The target is a carbonic anhydrase from Planctomycetota.

Target sequence: MTFCTAINCLDGRTQEPVVAYLKNHFKVKYVDMITEAGPVQYLADDPSGQIANSILERTELTIVRHNVVNVAIVAHYNCLGNPVCEKTQKRQLTHARDFLKKKFPKQNIQNFWVDSDWQLNIIE

Starting antibody Fv, numbered sequentially along each chain: VH: QVQLVQSGAEVKKPGSSVKVSCKASGGIFSYDIFSWVRQAPGQGLEWMGRIYLRYGIANYAQKFQGRVTITADKSTSTAYMELSSLRSEDTAVYYCARDDRAFSPFSSQLAMDVWGQGTAVTVSS VL: DIQMTQSPSSLSASVGDRVTITCRASQSIGDYLSWYQQKPGKAPKLLIYAASNLFSGVPSRFSGSGSGTDFTLTITSLQPEDFATYYCQQSDLVSVTFGQGTKVEIK

This is the structural model for those sequences.
């Protein structure tokens, strides 16, 4: 069985697009989904807080249980849980990726943006 | 200070199983991680597997997959390693050790900071 | 699996000598390397974690360096209590491998 991990918003509009894209992108059968309301803000702006710690714990669980090597961090258009502009969300993605790389340096950490057409875009 | 105290030496026949215990002073906390490492006479250290108590999940070295079971009991503060289908090559000293997260939470780097005294297991006809 | 190769397998040295032990990983492990000391009949003891961080209570004459695939343990002034076998170890969330060990003997 082959898995990846996605840290994604709880917003239902993102769920199917994220799963479909990541299965093909990482060549995996399953996506372990970790949800919060706008999770990128916590990883970027409150990395020592309880929500960030919960995201880290659940990410670790997927690595230990499913031997996950690929971890996606997803932000999206019109995020009610993180109501900041696209530029700010993309800056938060950069900080979140750097934070996760420090915690999980053997994992491949990639950022994604779900646009207004609900399609995923890779963010470098 | 955490101390790990292991069960006593055992002599076993080929084909049988051995279960080694490792009792932690100060209890087992939900975030504790324990590894089992063996050392055959005159040989180096060989990692067998580990258990993440928080998750109830054990990972095993490929060599031991299918023969080793690592468990823990929080109520008795004791970790266990059971090795089945014993062979003479399994004669070794078996250590338990606590894995620590490189001294920060949720670091994926682990180091074994506390070791048990070791349990000699001899497998002979 | 990641293989860890130590050099040398053994060495002889005198009290006061500078001793260097190397460890090579078969693929990059970042700084996910620890060093252990083991004396005969005793459990190993942690010396160094994260390639270069000295574990609490370990004398400052011990130091570690390196990243990626090549790592070094250095003892700057060997003491009588330092004659032991030394092991490097890579360790992450799912995988642990020890080097084969380096025996440091008194000359």
């Amino acid at each position: 069985m082959t898995f990846c991990t996605a840290i994604n918003c709880l917003d239902g509009r993102t769920q199917e697009p994220v799963v479909a894209y990541l299965k093909n992108h990482f060549k995996v059968k399953y996506v372990d989904m970790i949800t919060e309301a706008g999770p990128v803000q916590y990883l970027a702006d409150d990395p020592s807080g309880q929500i960030a710690n919960s995201i880290l714990e659940r990410t670790e669980l997927t690595i230990v249980r499913h031997n996950v090597v690929n971890v996606a961090i997803v932000a999206h258009y019109n995020c009610l849980g993180n109501p900041v502009c696209e530029k700010t969300q993309k800056r938060q993605l950069t900080h979140a990726r750097d934070f996760l790389k420090k915690k999980f340096p053997k994992q491949n950490i990639q950022n994604f943006w779900v646009d207004s057409d609900w399609q995923l875009n890779i963010i470098e | 200070q955490v101390q790990l105290v292991q069960s006593g030496a055992e002599v076993k026949k080929p084909g049988s199983s051995v279960k080694v215990s490792c009792k932690a002073s100060g209890g087992i906390f939900s975030y504790d991680i324990f590894s089992w490492v063996r050392q055959a006479p005159g040989q180096g250290l060989e990692w067998m597997g580990r258990i993440y108590l928080r998750y109830g999940i054990a990972n095993y070295a490929q060599k031991f997959q299918g023969r080793v079971t690592i468990t823990a009991d929080k109520s008795t503060s004791t970790a266990y390693m059971e090795l089945s289908s014993l062979r003479s090559e399994d004669t070794a000293v078996y250590y338990c050790a606590r894995d620590d997260r490189a001294f920060s939470p949720f670091s994926s780097q682990l180091a074994m900071d506390v070791w048990g005294q070791g349990t000699a297991v001899t497998v002979s006809s | 699996d990641i293989q860890m190769t130590q050099s040398p397998s053994s060495l002889s040295a005198s009290v006061g000598d500078r001793v260097t032990i190397t460890c090579r990983a078969s693929q990059s492990i970042g700084d996910y390397l620890s060093w252990y000391q083991q004396k005969p009949g005793k459990a190993p003891k942690l010396l160094i974690y994260a390639a270069s961080n000295l574990f609490s209570g370990v004398p400052s004459r011990f130091s570690g360096s390196g990243s990626g695939t090549d790592f070094t343990l250095t003892i700057t002034s060997l003491q009588p209590e330092d004659f032991a076998t030394y092991y490097c170890q890579q360790s992450d969330l799912v995988s642990v491998t020890f080097g084969q060990g380096t025996k440091v003997e008194i000359k």

All structures and binding outcomes here come from computation, and none has been measured.

## Candidate 1

Heavy-chain Y52S comes with light-chain Y32F and D92S. In the starting design, the first parent, Y52 rests against target V64, Y32 lies on target P105, and D92 forms a salt bridge with target K106.

Predicted affinity falls sharply, so the parent stays. The candidate cannot be placed reliably on the target, but giving up both an aromatic contact and a charge pair is a plausible cause.

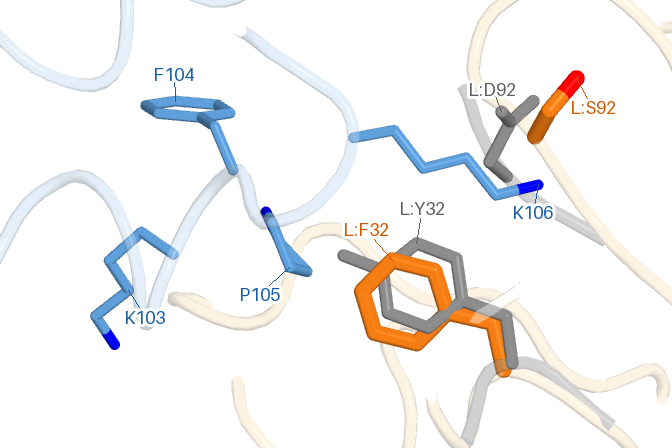
Light-chain Y32F and D92S overlaid on the parent's pose near target K103, F104, P105 and K106, with old side chains gray, new ones orange and target residues blue. In every panel, a dashed line is a polar contact in that particular model; some don't hold up in repeat predictions, and the text doesn't count them.

## Candidate 2

Heavy-chain I57V shortens a CDR-H2 side chain that touches target V64 and R65.

The predicted effect is about neutral, and the parent is kept. Valine reaches both residues, suggesting that isoleucine's extra carbon adds little.

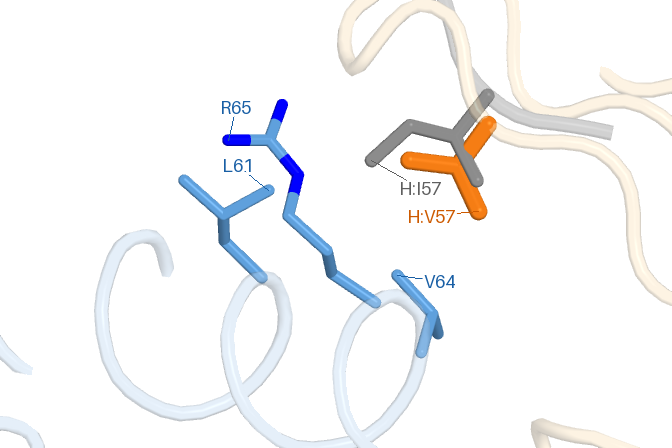
Heavy-chain I57V beside target L61, V64 and R65.

## Candidate 3

The heavy chain takes Y31V, Y55H and S108N. Y31 has no consistent contact. Y55 lies across target E57, E60 and L61, hydrogen bonding to E60 and the E57 backbone, while S108 hydrogen bonds to the backbone of target K103.

The combination is computed to be highly unfavorable and is dropped. No dependable pose emerges. The shorter histidine may miss tyrosine's hydrogen bonds, though its share of the loss is unknown.

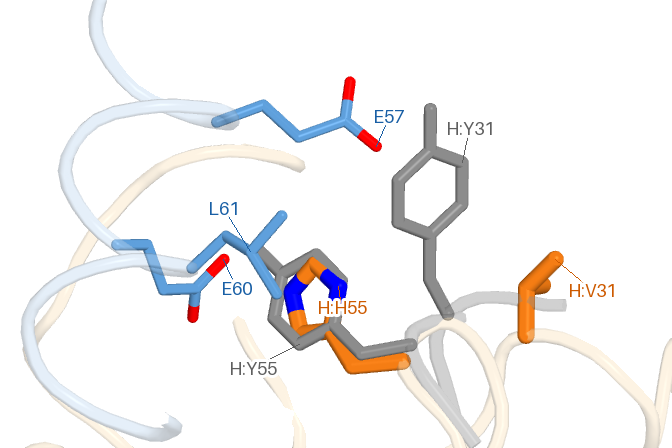
Heavy-chain Y55H and Y31V, with target E57, E60 and L61.

## Candidate 4

Light-chain I29D puts an acid in CDR-L1, where isoleucine only grazes target K106.

Predicted affinity rises, and this becomes the parent. D29 settles against K106 in a salt bridge, while that lysine's hydrogen bond shifts from light-chain Q90 to the light-chain S91 backbone. A negative side chain probably suits the lysine's positive tip better than a hydrocarbon does.

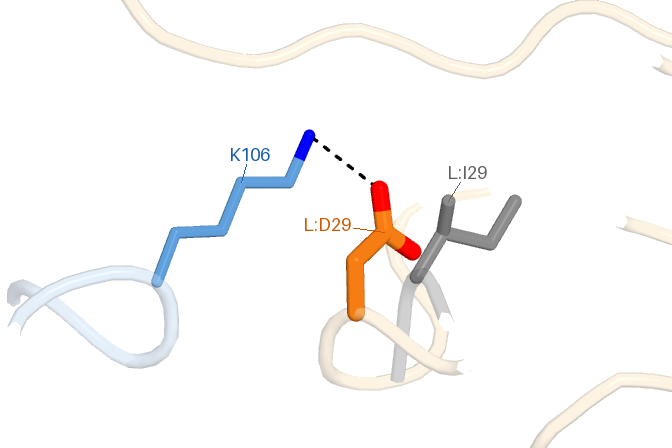
Light-chain I29D next to target K106.

## Candidate 5

Heavy-chain I28N and S104G join light-chain V96A. S104, in CDR-H3, brushes target K103, and the other two make no lasting contact.

The result is a predicted gain, and all three carry forward. Their own contacts are unchanged, but heavy-chain P105 and S108 gain backbone hydrogen bonds to target K103, bonds also seen in the starting design. Glycine may help the loop settle, although no single substitution can be credited.

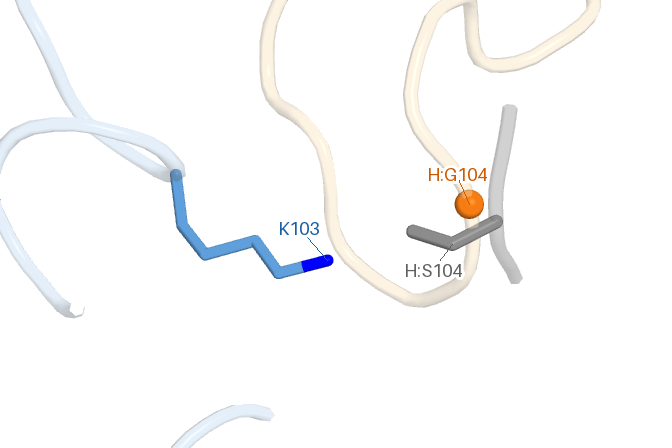
Heavy-chain S104G near target K103.

## Candidate 6

Three heavy-chain aromatics change through Y52V, Y55Q and F106Y. Y52 touches target V64, Y55 spans target E57, E60 and L61, and F106 sits against target N53, L56 and E57.

This is expected to be a much weaker binder, so the parent stands. Q55 keeps the hydrogen bonds and Y106 keeps its neighbors, but V52 hardly reaches the target, and Q55 leans on L61 and V64 without covering the glutamates. Losing two rings from the helical surface is a likely cost.

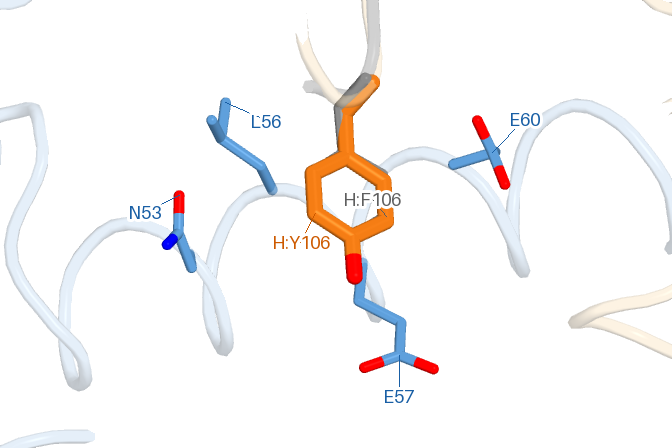
Heavy-chain F106Y with target N53, L56, E57 and E60.

## Candidate 7

Heavy-chain Y52V and R101K are combined with light-chain Y32M. In the parent, Y52 meets target V64, R101 forms a salt bridge with target E60, and Y32 covers target P105.

A large predicted loss rules the set out. All three replacements keep those partners, and M32 also reaches target K106, but light-chain D29 loses its salt bridge there and light-chain L93 leaves target F104. These indirect changes, or the smaller side chain at heavy-chain 52, may be responsible.

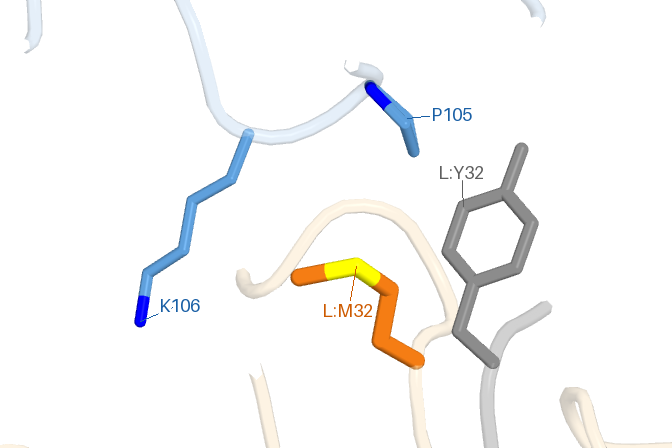
Light-chain Y32M beside target P105 and K106.

## Candidate 8

Heavy-chain R101Y, F106Y and Q109N all lie in CDR-H3. R101 pairs with target E60, and F106 touches target N53, L56 and E57. Q109 hydrogen bonds to the target K102 backbone and rests on target P105.

The predicted effect is negative, and the parent remains. Y101 hydrogen bonds to E60 and both new tyrosines press against it, but N109 loses contact. Asparagine may simply be too short, though the other substitutions could contribute.

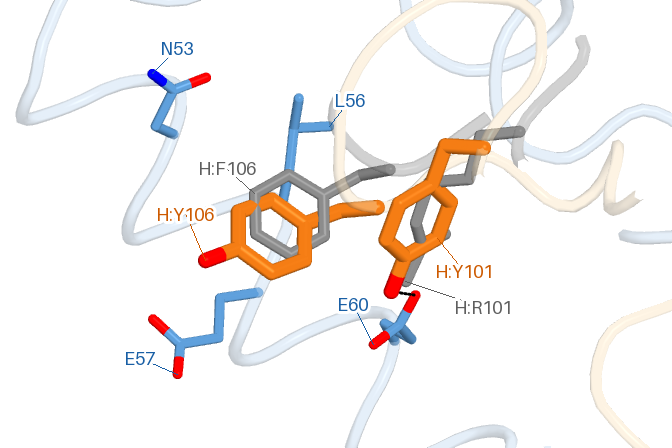
Heavy-chain F106Y and R101Y with target N53, L56, E57 and E60.

## Candidate 9

Heavy-chain F103G and Q109D accompany light-chain D29V. F103 skims target K103, Q109 contacts target K102 and P105, and D29 pairs with target K106.

Predicted affinity falls, and none is retained. No replacement holds a steady contact. The missing salt bridge and glutamine contacts probably outweigh a new hydrogen bond from light-chain Y32 to the target K102 backbone.

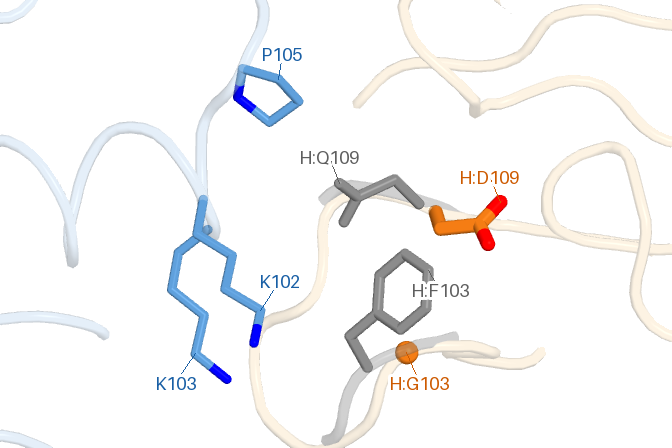
Heavy-chain Q109D and F103G near target K102, K103 and P105.

## Candidate 10

The substitutions are heavy-chain G104E and S107Y, plus light-chain S91D. G104 and S107 lightly touch target K103, as S91 does target K106.

The set is computed to be unfavorable and is discarded. Y107 now lies against K103 and the D91 backbone hydrogen bonds to K106, so the contacts do not explain the loss. Neither new acid forms a salt bridge with its nearby lysine.

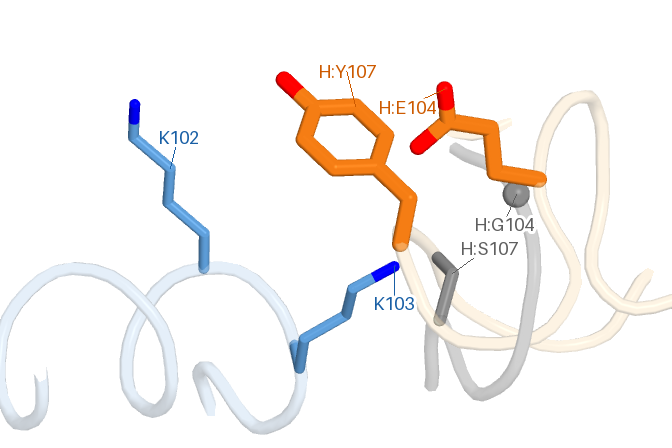
Heavy-chain S107Y and G104E beside target K102 and K103.

## Candidate 11

Light-chain L93T alters a CDR-L3 leucine nestled among target E60, I63 and F104.

Predicted affinity is essentially unchanged, and leucine stays. Threonine keeps only the I63 contact, which suggests that the leucine's wider reach is dispensable.

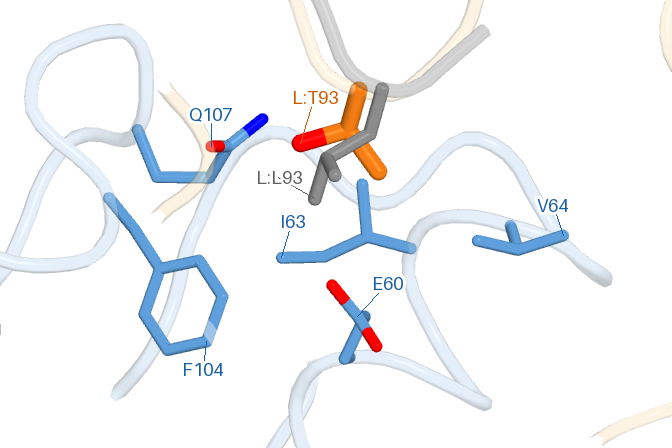
Light-chain L93T with target E60, I63, V64, F104 and Q107.

## Candidate 12

Heavy-chain S107Y and S108I come with light-chain D29Q. S107 grazes target K103, while S108 hydrogen bonds to that residue's backbone and touches target F104. D29 makes its salt bridge with target K106.

The candidate is expected to be a weaker binder and is set aside. Y107 makes only glancing contact, I108 keeps F104 but loses the hydrogen bonds, and Q29 offers K106 a neutral hydrogen bond. Poorer polar pairing along this target loop is a likely explanation.

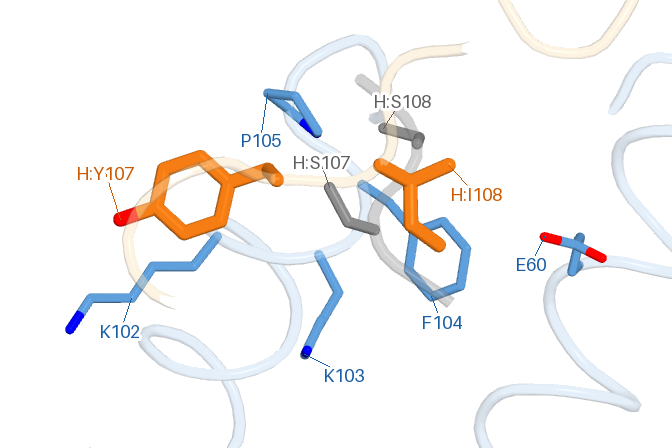
Heavy-chain S108I and S107Y with target E60 and K102 through P105.

## Candidate 13

Heavy-chain Y55A removes the ring that covers target E57, E60 and L61, along with its hydrogen-bonding hydroxyl.

Predicted affinity falls steeply, so tyrosine is kept. A55 makes only a backbone hydrogen bond to target R65. This lone substitution marks Y55 as an anchor, probably because it supplies broad packing and polar bonds together.

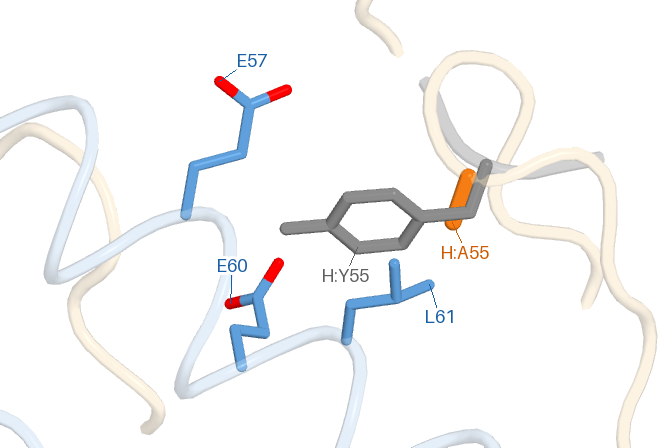
Heavy-chain Y55A near target E57, E60 and L61.

## Candidate 14

Heavy-chain I57V and R101Y are joined by light-chain Y32F. I57 touches target V64 and R65, R101 pairs with target E60, and Y32 rests on target P105.

The predicted effect is positive, and all three are adopted. V57 and F32 keep their contacts, while Y101 trades the salt bridge for a hydrogen bond and packing against E60. Nearby, heavy-chain Y55 reaches target V64, heavy-chain F106 reaches target E60, and light-chain V94 meets target I63, although heavy-chain S108 loses its backbone-to-backbone bond with target K103.

A closer fit along the helix may explain the gain. Each substitution has appeared in a neutral or unfavorable candidate, so a combination's outcome is a poor guide to its individual parts.

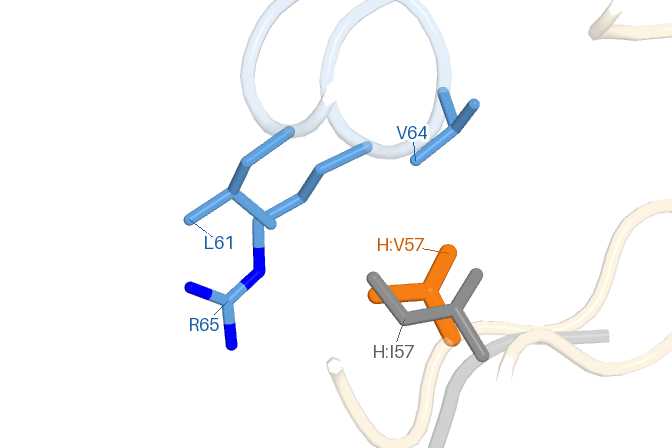
Heavy-chain I57V with target L61, V64 and R65.

## What the predictions favor

Candidate 14 is the best design overall and is expected to be a much stronger binder than the start. It carries heavy-chain I28N, I57V, R101Y and S104G, with light-chain I29D, Y32F and V96A.

Final sequence: VH: QVQLVQSGAEVKKPGSSVKVSCKASGGNFSYDIFSWVRQAPGQGLEWMGRIYLRYGVANYAQKFQGRVTITADKSTSTAYMELSSLRSEDTAVYYCARDDYAFGPFSSQLAMDVWGQGTAVTVSS VL: DIQMTQSPSSLSASVGDRVTITCRASQSDGDFLSWYQQKPGKAPKLLIYAASNLFSGVPSRFSGSGSGTDFTLTITSLQPEDFATYYCQQSDLVSATFGQGTKVEIK

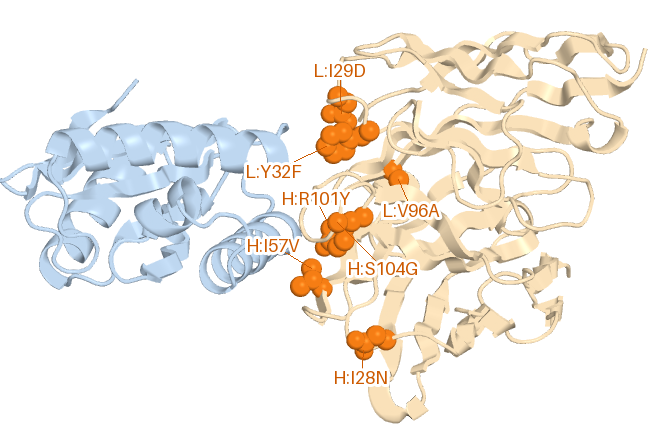
The final complex, with the target pale blue, the binder pale orange and side chains that differ from the start as orange spheres.

Along the target helix from L56 to R65, the predictions favor aromatic packing combined with polar bonds. Heavy-chain Y55 has the clearest support. Around it, heavy-chain Y52 covers target V64, heavy-chain Y101 and F106 meet target E60, and heavy-chain R54 pairs with target E57. Smaller side chains are tolerated at heavy-chain 57 and light-chain 93.

At the target loop, they favor acids at light-chain 29 and 92 for target K106, with the evidence strongest at 29, and an aromatic at light-chain 32 against target P105. In the heavy chain, the preferred design has glycine at 104, a hydrogen-bonding serine at 108 and glutamine at 109, though these were only tested in combinations.

The predictions argue against shrinking heavy-chain Y55. Every combination that replaces heavy-chain Y52, shortens heavy-chain Q109 or neutralizes light-chain D29 also brings a predicted loss. Placing acids near the target's lysines does not appear to be enough: the favored ones sit where they can form a salt bridge.